The target is mandelate racemase, a bacterial enzyme that interconverts the two mirror-image forms of mandelate. The site spans its N-terminal helix, neighbouring loops and helices near its C-terminus, and the starting design was a three-helix minibinder of 73 residues.

Target sequence: MEAIAAFDIALWDLKAKRAGLSLSKLIGSYRDSVPCYNTSGGYLQAPIEEIIASADYSLSRGIGGVKIKVGQPDRAADLRRVQALRAHLGDSIPIMVDVNQQWDRSTASKMCKAMDELGLEWIEEPLDAYDIEGHADLSAAITTPIGSGEMLTSVDEHTRLIEKKSVDILMPDAPRIGGITPFLRVAALADQAHLAIAPHFVMEIHIHLAACQPHETWVEHFEWLEPLFEEKIEIADGRMKVPTNPGLGLTLSGEANSWVKYHFEAGKRP

Starting design: MKKLLRWLRERAKENPELNRYMPLDAMMVAAAFRFVEVDEEIDDEEEKEKLFEEIYREVVREANEFLEEIKEE

Co-folded model of the target and the binder:
């Protein structure tokens, strides 16, 4: 993970603020809202009842889909959880699953085949993030899209996934690849290769970047960072509304601001 | 940075299912606001450059220290 990402993000925020535009408008947006799905509440150890209740809650808030985690040693329990969620939500609500690299190749093959009939929107990181050939084999073997990329830290690593056809959906994370600049390069490469992207985490930044993609681009709803900011993203009808205030449209909360600021050296004041 | 990372680490303990590296993503976002603060509040270009370098070195140090700590966990 490159500390230069913080500087790149700051420069984009400043450029947009100075132009009097939101970040997405500065870059060139295609839309004012993007589809979103919820990750929270689908934790690996959560019992089926909690997963179902969390999914119902997410949908009642206007969120467009749900992602749950799998990868427990009891694979039959994993499968039952996904099946129960599909049965509860019916055939039309998007469901994603995230393995977080828990499976070896033989396990991944068996589990992905078992889930392939469930109409999942994608299966995320079934293998070690750097097992390029293993992901390519899975993508070729099943109809459900394979997603990966959140662990990658460079444009070059993403290019390798694209070139080896390792994923059906590429999942860049702007803070991890060096900022907004390299994210936009990866997104353009994915578009040239006719691949969808679905950015990982940090919805507060990625909503702007997703709105700039020529095709509909899912954004991960995960509220863990909300206490850092005064603003909350508006969600309705399965979509997040792209912020319109200049820059990122974010203001650090009073508490978060106190943690970021430092006294400069003793005796120096602006 | 240290206070932010500390706070993020405590929140992550409450959700052991979080990706171990997500606090670093948040750190990069928060550090971006420090860079913006310096640019907006400091007029002197030489002082601004010194503060940018200082923030950058701190971000590198804090990120590396955090990565070493999660390796030990």
């Amino acid at each position: 993970m490159e500390a230069i990402a913080a500087f790149d993000i700051a420069l984009w925020d400043l450029k947009a603020k100075r132009a009097g535009l939101s970040l997405s408008k500065l870059i060139g947006s295609y839309r004012d809202s993007v589809p979103c799905y919820n990750t929270s509440g689908g934790y690996l150890q959560a019992p089926i009842e909690e997963i179902i209740a969390s999914a119902d809650y997410s949908l009642s808030r206007g969120i467009g889909g749900v992602k749950i985690k799998v990868g427990q040693p009891d694979r039959a329990a994993d499968l039952r959880r996904v099946q129960a969620l599909r049965a509860h939500l019916g055939d039309s609500i998007p469901i994603m699953v995230d393995v977080n690299q828990q499976w070896d190749r033989s396990t991944a093959s068996k589990m992905c085949k078992a889930m392939d009939e469930l109409g999942l929107e994608w299966i995320e990181e079934p293998l070690d993030a750097y097992d390029i050939e293993g992901h390519a084999d899975l993508s070729a073997a099943i109809t459900t899209p394979i997603g990966s990329g959140e662990m990658l830290t460079s444009v070059d690593e993403h290019t390798r996934l694209i070139e080896k056809k390792s994923v059906d959906i590429l999942m860049p994370d702007a803070p991890r690849i060096g900022g907004i600049t390299p994210f936009l390069r990866v997104a353009a490469l994915a578009d040239q290769a006719h691949l969808a992207i679905a950015p990982h985490f940090v919805m507060e930044i990625h909503i702007h970047l997703a709105a700039c993609q020529p095709h509909e681009t899912w954004v991960e709803h995960f509220e863990w960072l909300e206490p850092l900011f005064e603003e909350k993203i508006e969600i309705a009808d399965g979509r997040m509304k792209v912020p319109t205030n200049p820059g990122l449209g974010l203001t650090l909360s009073g508490e978060a601001n106190s943690w970021v600021k430092y006294h400069f050296e003793a005796g120096k004041r602006p | 940075m240290k206070k932010l990372l500390r706070w993020l680490r405590e929140r992550a303990k409450e959700n052991p299912e979080l990706n171990r590296y997500m606090p670093l993503d948040a750190m990069m976002v928060a550090a971006a606001f420090r860079f913006v603060e310096v640019d907006e509040e400091i007029d002197d270009e030489e002082e601004k450059e010194k503060l940018f370098e200082e923030i950058y070195r701190e971000v590198v140090r804090e990120a590396n220290e955090f990565l070493e700590e999660i390796k030990e966990e």

Every structure described here was predicted, and the effect of each swap was judged from those predictions, not measured.

## Mutant 1

R11Q + F35M left predicted binding about the same as in the starting design, which remained the running best. In the binder's first helix, Q11 still touched the target's W224 but lost arginine's hydrogen bond to its backbone and the contact with P227. In the second helix, M35 covered the target's A6, F7 and A10 as phenylalanine had.

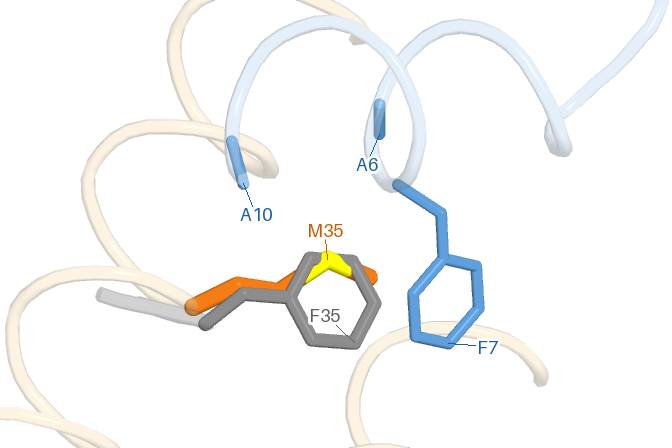
The F35M swap beside the target's A6, F7 and A10, with the old side chain gray, the new one orange and target residues blue. Each close-up shows one of several predicted models, with close polar atoms joined by dashes; the text follows the consensus of the predictions, so the two can differ.

## Mutant 2

E37Q + D39E was predicted to strengthen binding and became the running best. In the second helix, Q37 traded a salt bridge with the target's K261 for a hydrogen bond to N257, while E39 kept aspartate's contacts with the target's L14 and R18. A neutral amide may suit position 37, though neither swap was tried alone.

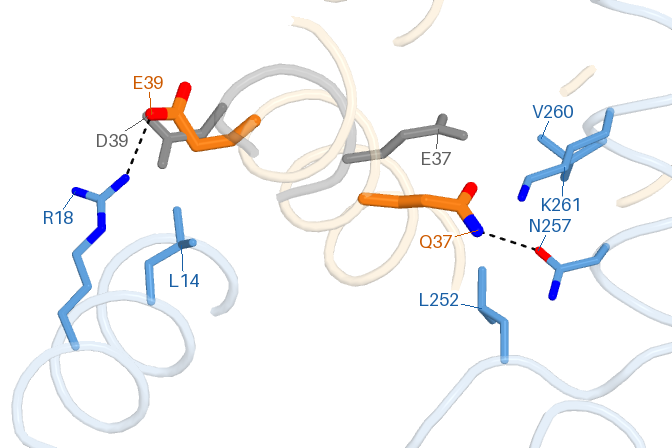
E37Q and D39E with the target's L14, R18, N257 and K261.

## Mutant 3

With R11M + N15L + A32M, the modelled interface deteriorated. M11 lost the same contacts as Q11 had, so that loss alone is an unlikely cause. The binder's loop residue L15 added the target's Y43 to its W224 contact, and M32 reached beyond the target's A6, I9 and A10 to L248. Methionine may have crowded a spot where alanine fitted closely.

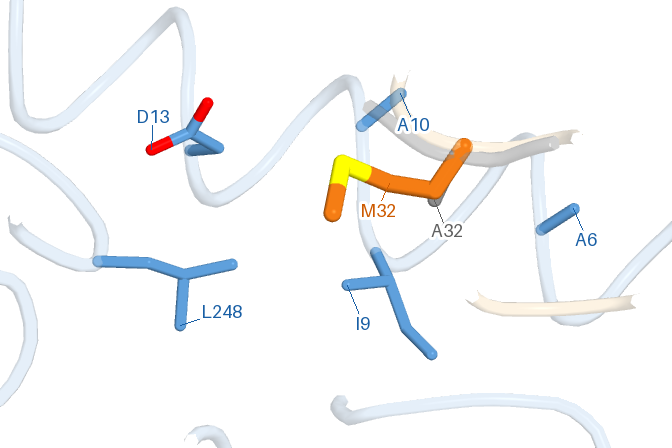
A32M among the target's A6, I9, A10 and L248.

## Mutant 4

L18V + Y56I ranked level with the running best. Valine preserved the binder loop's hydrophobic contact with the target's F222 and W224. In the third helix, I56 only grazed the target's A3, where tyrosine had rested, suggesting that this contact contributed little.

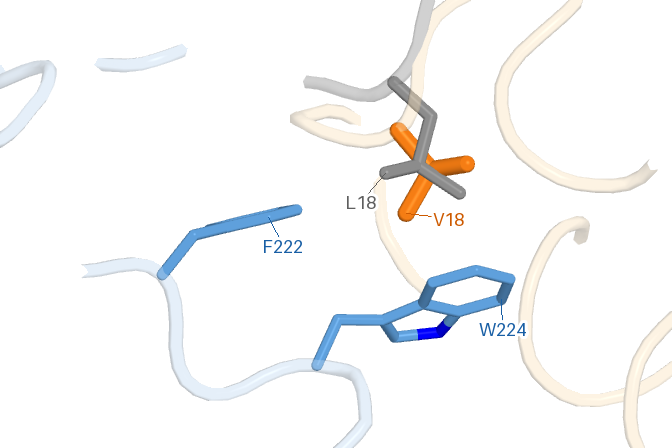
L18V against the target's F222 and W224.

## Mutant 5

L8G + A26L + E40R was less likely to bind, by the model. G8 gave up contact with the target's W224, and L26 shifted from that tryptophan to L225. R40 replaced a salt bridge to the target's K17 with a like-charge pairing. Repulsion there, or glycine loosening the first helix, could explain the decline.

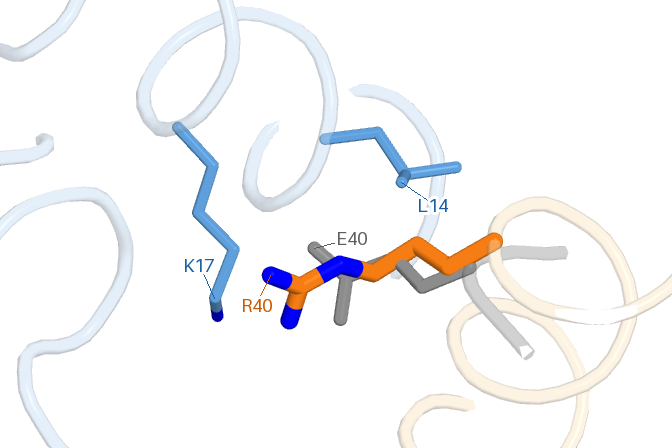
E40R near the target's L14 and K17.

## Mutant 6

R11Y + L18V + N19H made no real difference to predicted binding. Y11 lay against the target's W224 and P227 without arginine's hydrogen bond, and V18 again kept leucine's partners. In the binder's loop, H19 exchanged a hydrogen bond to the target's E150 for contact with N100. Neither hydrogen bond appeared essential.

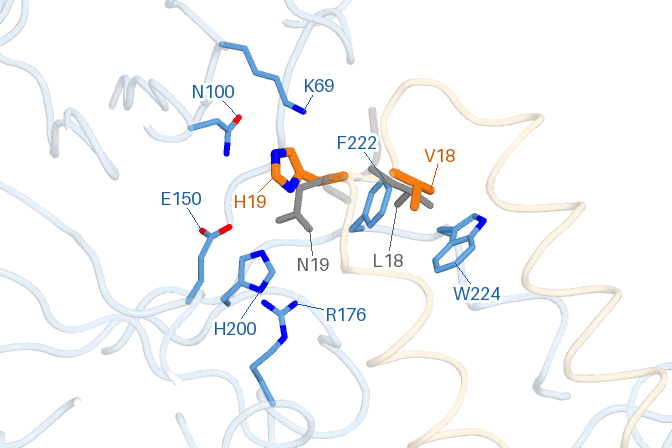
N19H and L18V with the target's N100, E150, F222 and W224.

## Mutant 7

The modelled interface held steady with E17N + A32G + F33L. N17 left the target's G42 and Y43, and G32 only brushed its A6 and A10. L33 lost the target's L248 but stayed against F229, L250 and L252, so a smaller hydrophobic side chain seemed adequate for that patch.

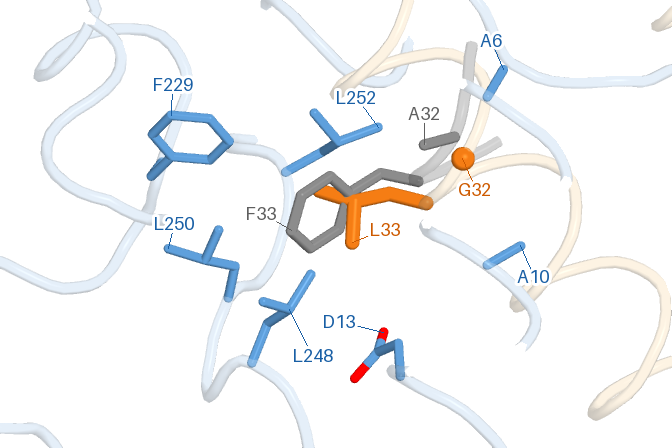
F33L and A32G with the target's A6, A10, F229, L248, L250 and L252.

## Mutant 8

A12Y + E17N + A30V ranked much like the running best. Despite its size, Y12 made less contact with the target's W224 than alanine had. N17 moved to the target's L44 and V30 picked up V260, while the binder's L4 lost A256 and V260, so gains and losses may have cancelled.

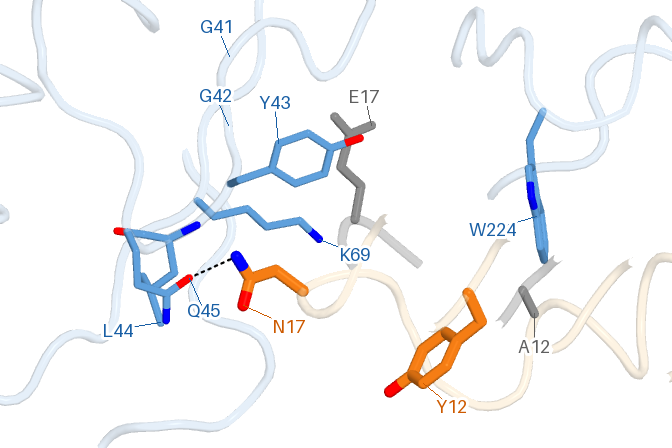
E17N and A12Y with the target's G42, Y43, L44 and W224.

## Mutant 9

M22I + V59A + A63V was predicted to weaken binding. Early in the second helix, M22 had reached the target's H200, F201 and F222; branched I22 lost H200 and touched W224 instead. Positions 59 and 63 in the third helix made little target contact before or after. That points tentatively to position 22, although the other swaps could have disturbed the binder's fold.

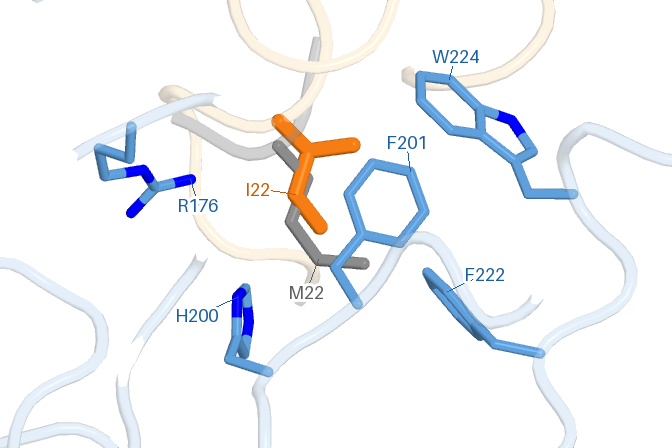
M22I among the target's H200, F201, F222 and W224.

## Mutant 10

With M22L + D25K, the modelled interface deteriorated sharply. L22 gained the target's W224 but lost both H200 and F222. In the same helix, D25 had formed a salt bridge with the target's R176; K25 paired with D173 and hydrogen-bonded to H200, but put positive charge beside that arginine. Repulsion and the loss of methionine's flexible reach may both have contributed.

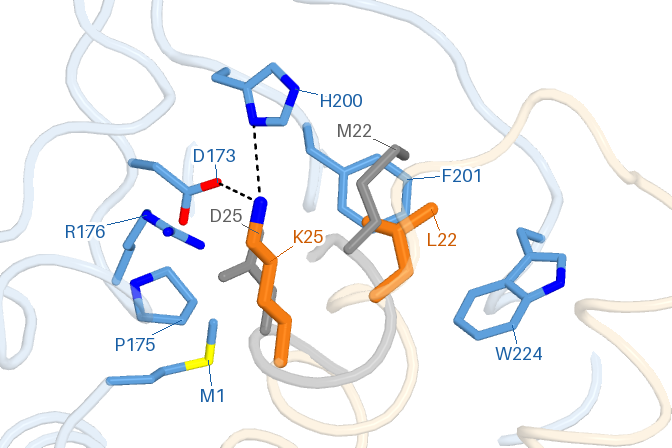
D25K and M22L with the target's D173, R176, H200, F201 and W224.

## Mutant 11

E14D + V36A neither raised nor lowered the ranking appreciably. The binder's position 14 had no lasting target contact with either acid. A36 kept the target's L14 but lost A10 and D13, apparently at little cost.

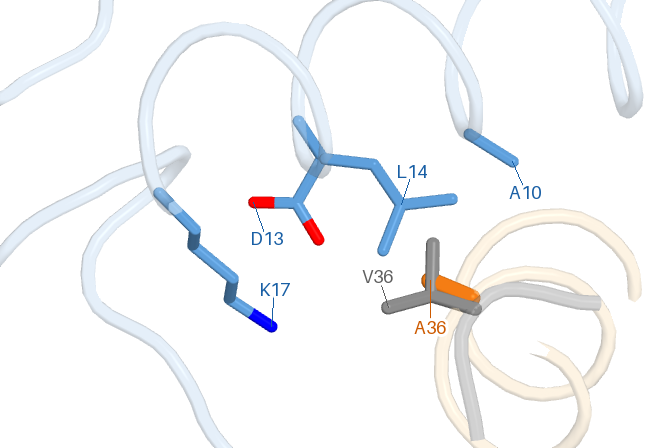
V36A beside the target's A10, D13 and L14.

## Mutant 12

Predicted binding was essentially unchanged by D25E + E39D. E25 still touched the target's P175, R176 and F201 but lost the salt bridge, suggesting that charge mattered more here than exact pairing. D39 kept the bridge to the target's R18, and tolerance of this reversion hints that E37Q drove the gain in mutant 2.

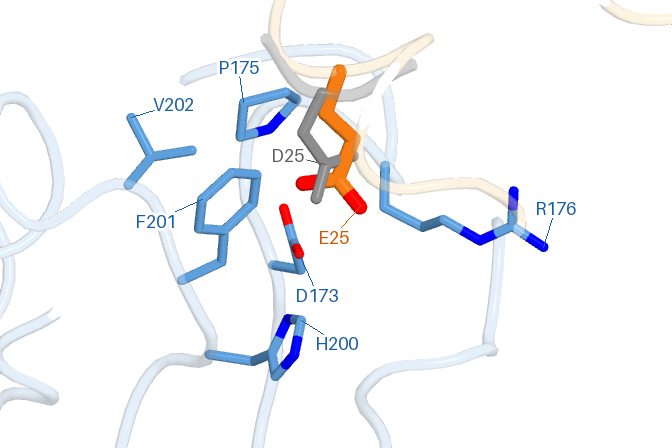
D25E with the target's D173, P175, R176 and F201.

## Mutant 13

L4F + L8Y + Y56F ranked lower than the running best. F4 traded the target's A256 and V260 for W259, Y8 added L225 to its W224 contact, and F56 stayed on A3. The binder's R11, A12 and A26 each lost a contact with the target's W224 or P227, so the bulkier rings may have unsettled the first helix and its neighbours.

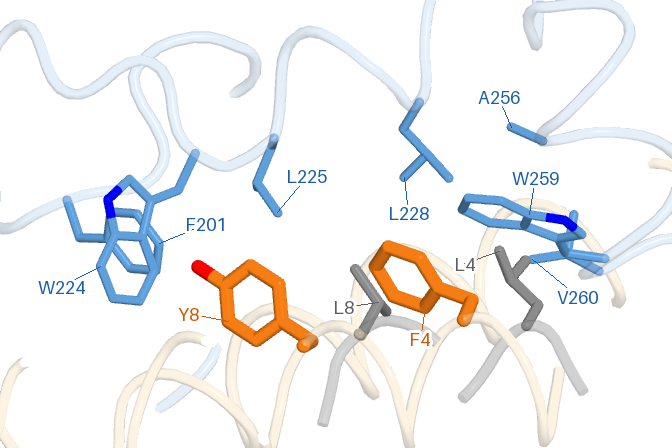
L4F and L8Y with the target's W224, L225, A256, W259 and V260.

## Mutant 14

K3E + N19D + F35M was predicted to strengthen binding and became the running best. Lysine at position 3 had touched only the target's W259, whereas E3 also reached Y262 and H263. D19 replaced the hydrogen bond to the target's E150 with a salt bridge to R176 and a hydrogen bond to H200, despite E150's nearby negative charge. M35 kept phenylalanine's contacts, as in mutant 1, so the two new acids are the likelier contributors, though neither was isolated.

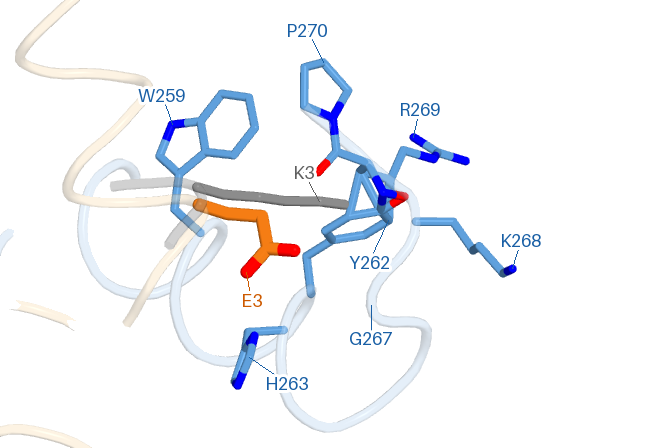
K3E with the target's W259, Y262 and H263.

## What the predictions favor

Mutant 14 was the best design overall, carrying K3E + N19D + F35M + E37Q + D39E. It ranked far higher than the starting design, with a confidently predicted interface.

Final design: MKELLRWLRERAKENPELDRYMPLDAMMVAAAFRMVQVEEEIDDEEEKEKLFEEIYREVVREANEFLEEIKEE

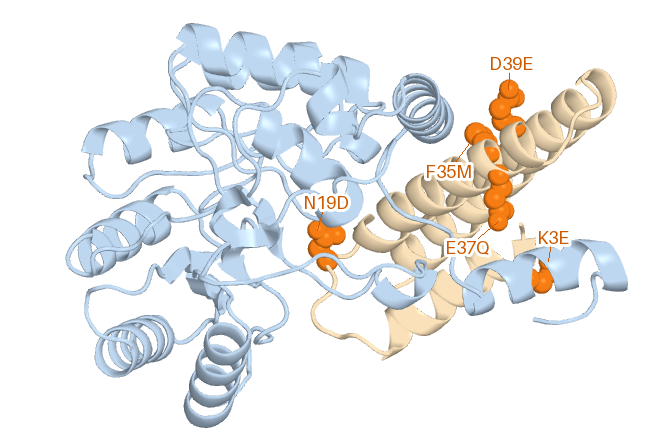
The final complex, with the target pale blue, the binder pale orange and side chains that differ from the start as orange spheres.

The predictions favored acids at binder positions 19 and 25, facing the target's R176, and a flexible methionine at 22 against its H200, F201 and F222. The best design also had acids at 39 and 40 opposite the target's R18 and K17, glutamine at 37 toward N257, and glutamate at 3 by its C-terminal aromatic residues.

Hydrophobic packing carried much of the rest. Leucine or valine served at binder position 18 against the target's F222 and W224, phenylalanine or leucine at 33 against its F229, L250 and L252, and phenylalanine or methionine at 35 on its N-terminal helix. The binder's W7 lay on the target's P227 and W259 but was never varied.

The main swaps to avoid, all seen only in combination, were positive charge at binder positions 25 or 40, isoleucine or leucine at 22, methionine at 32, and replacement of the leucines at 4 and 8.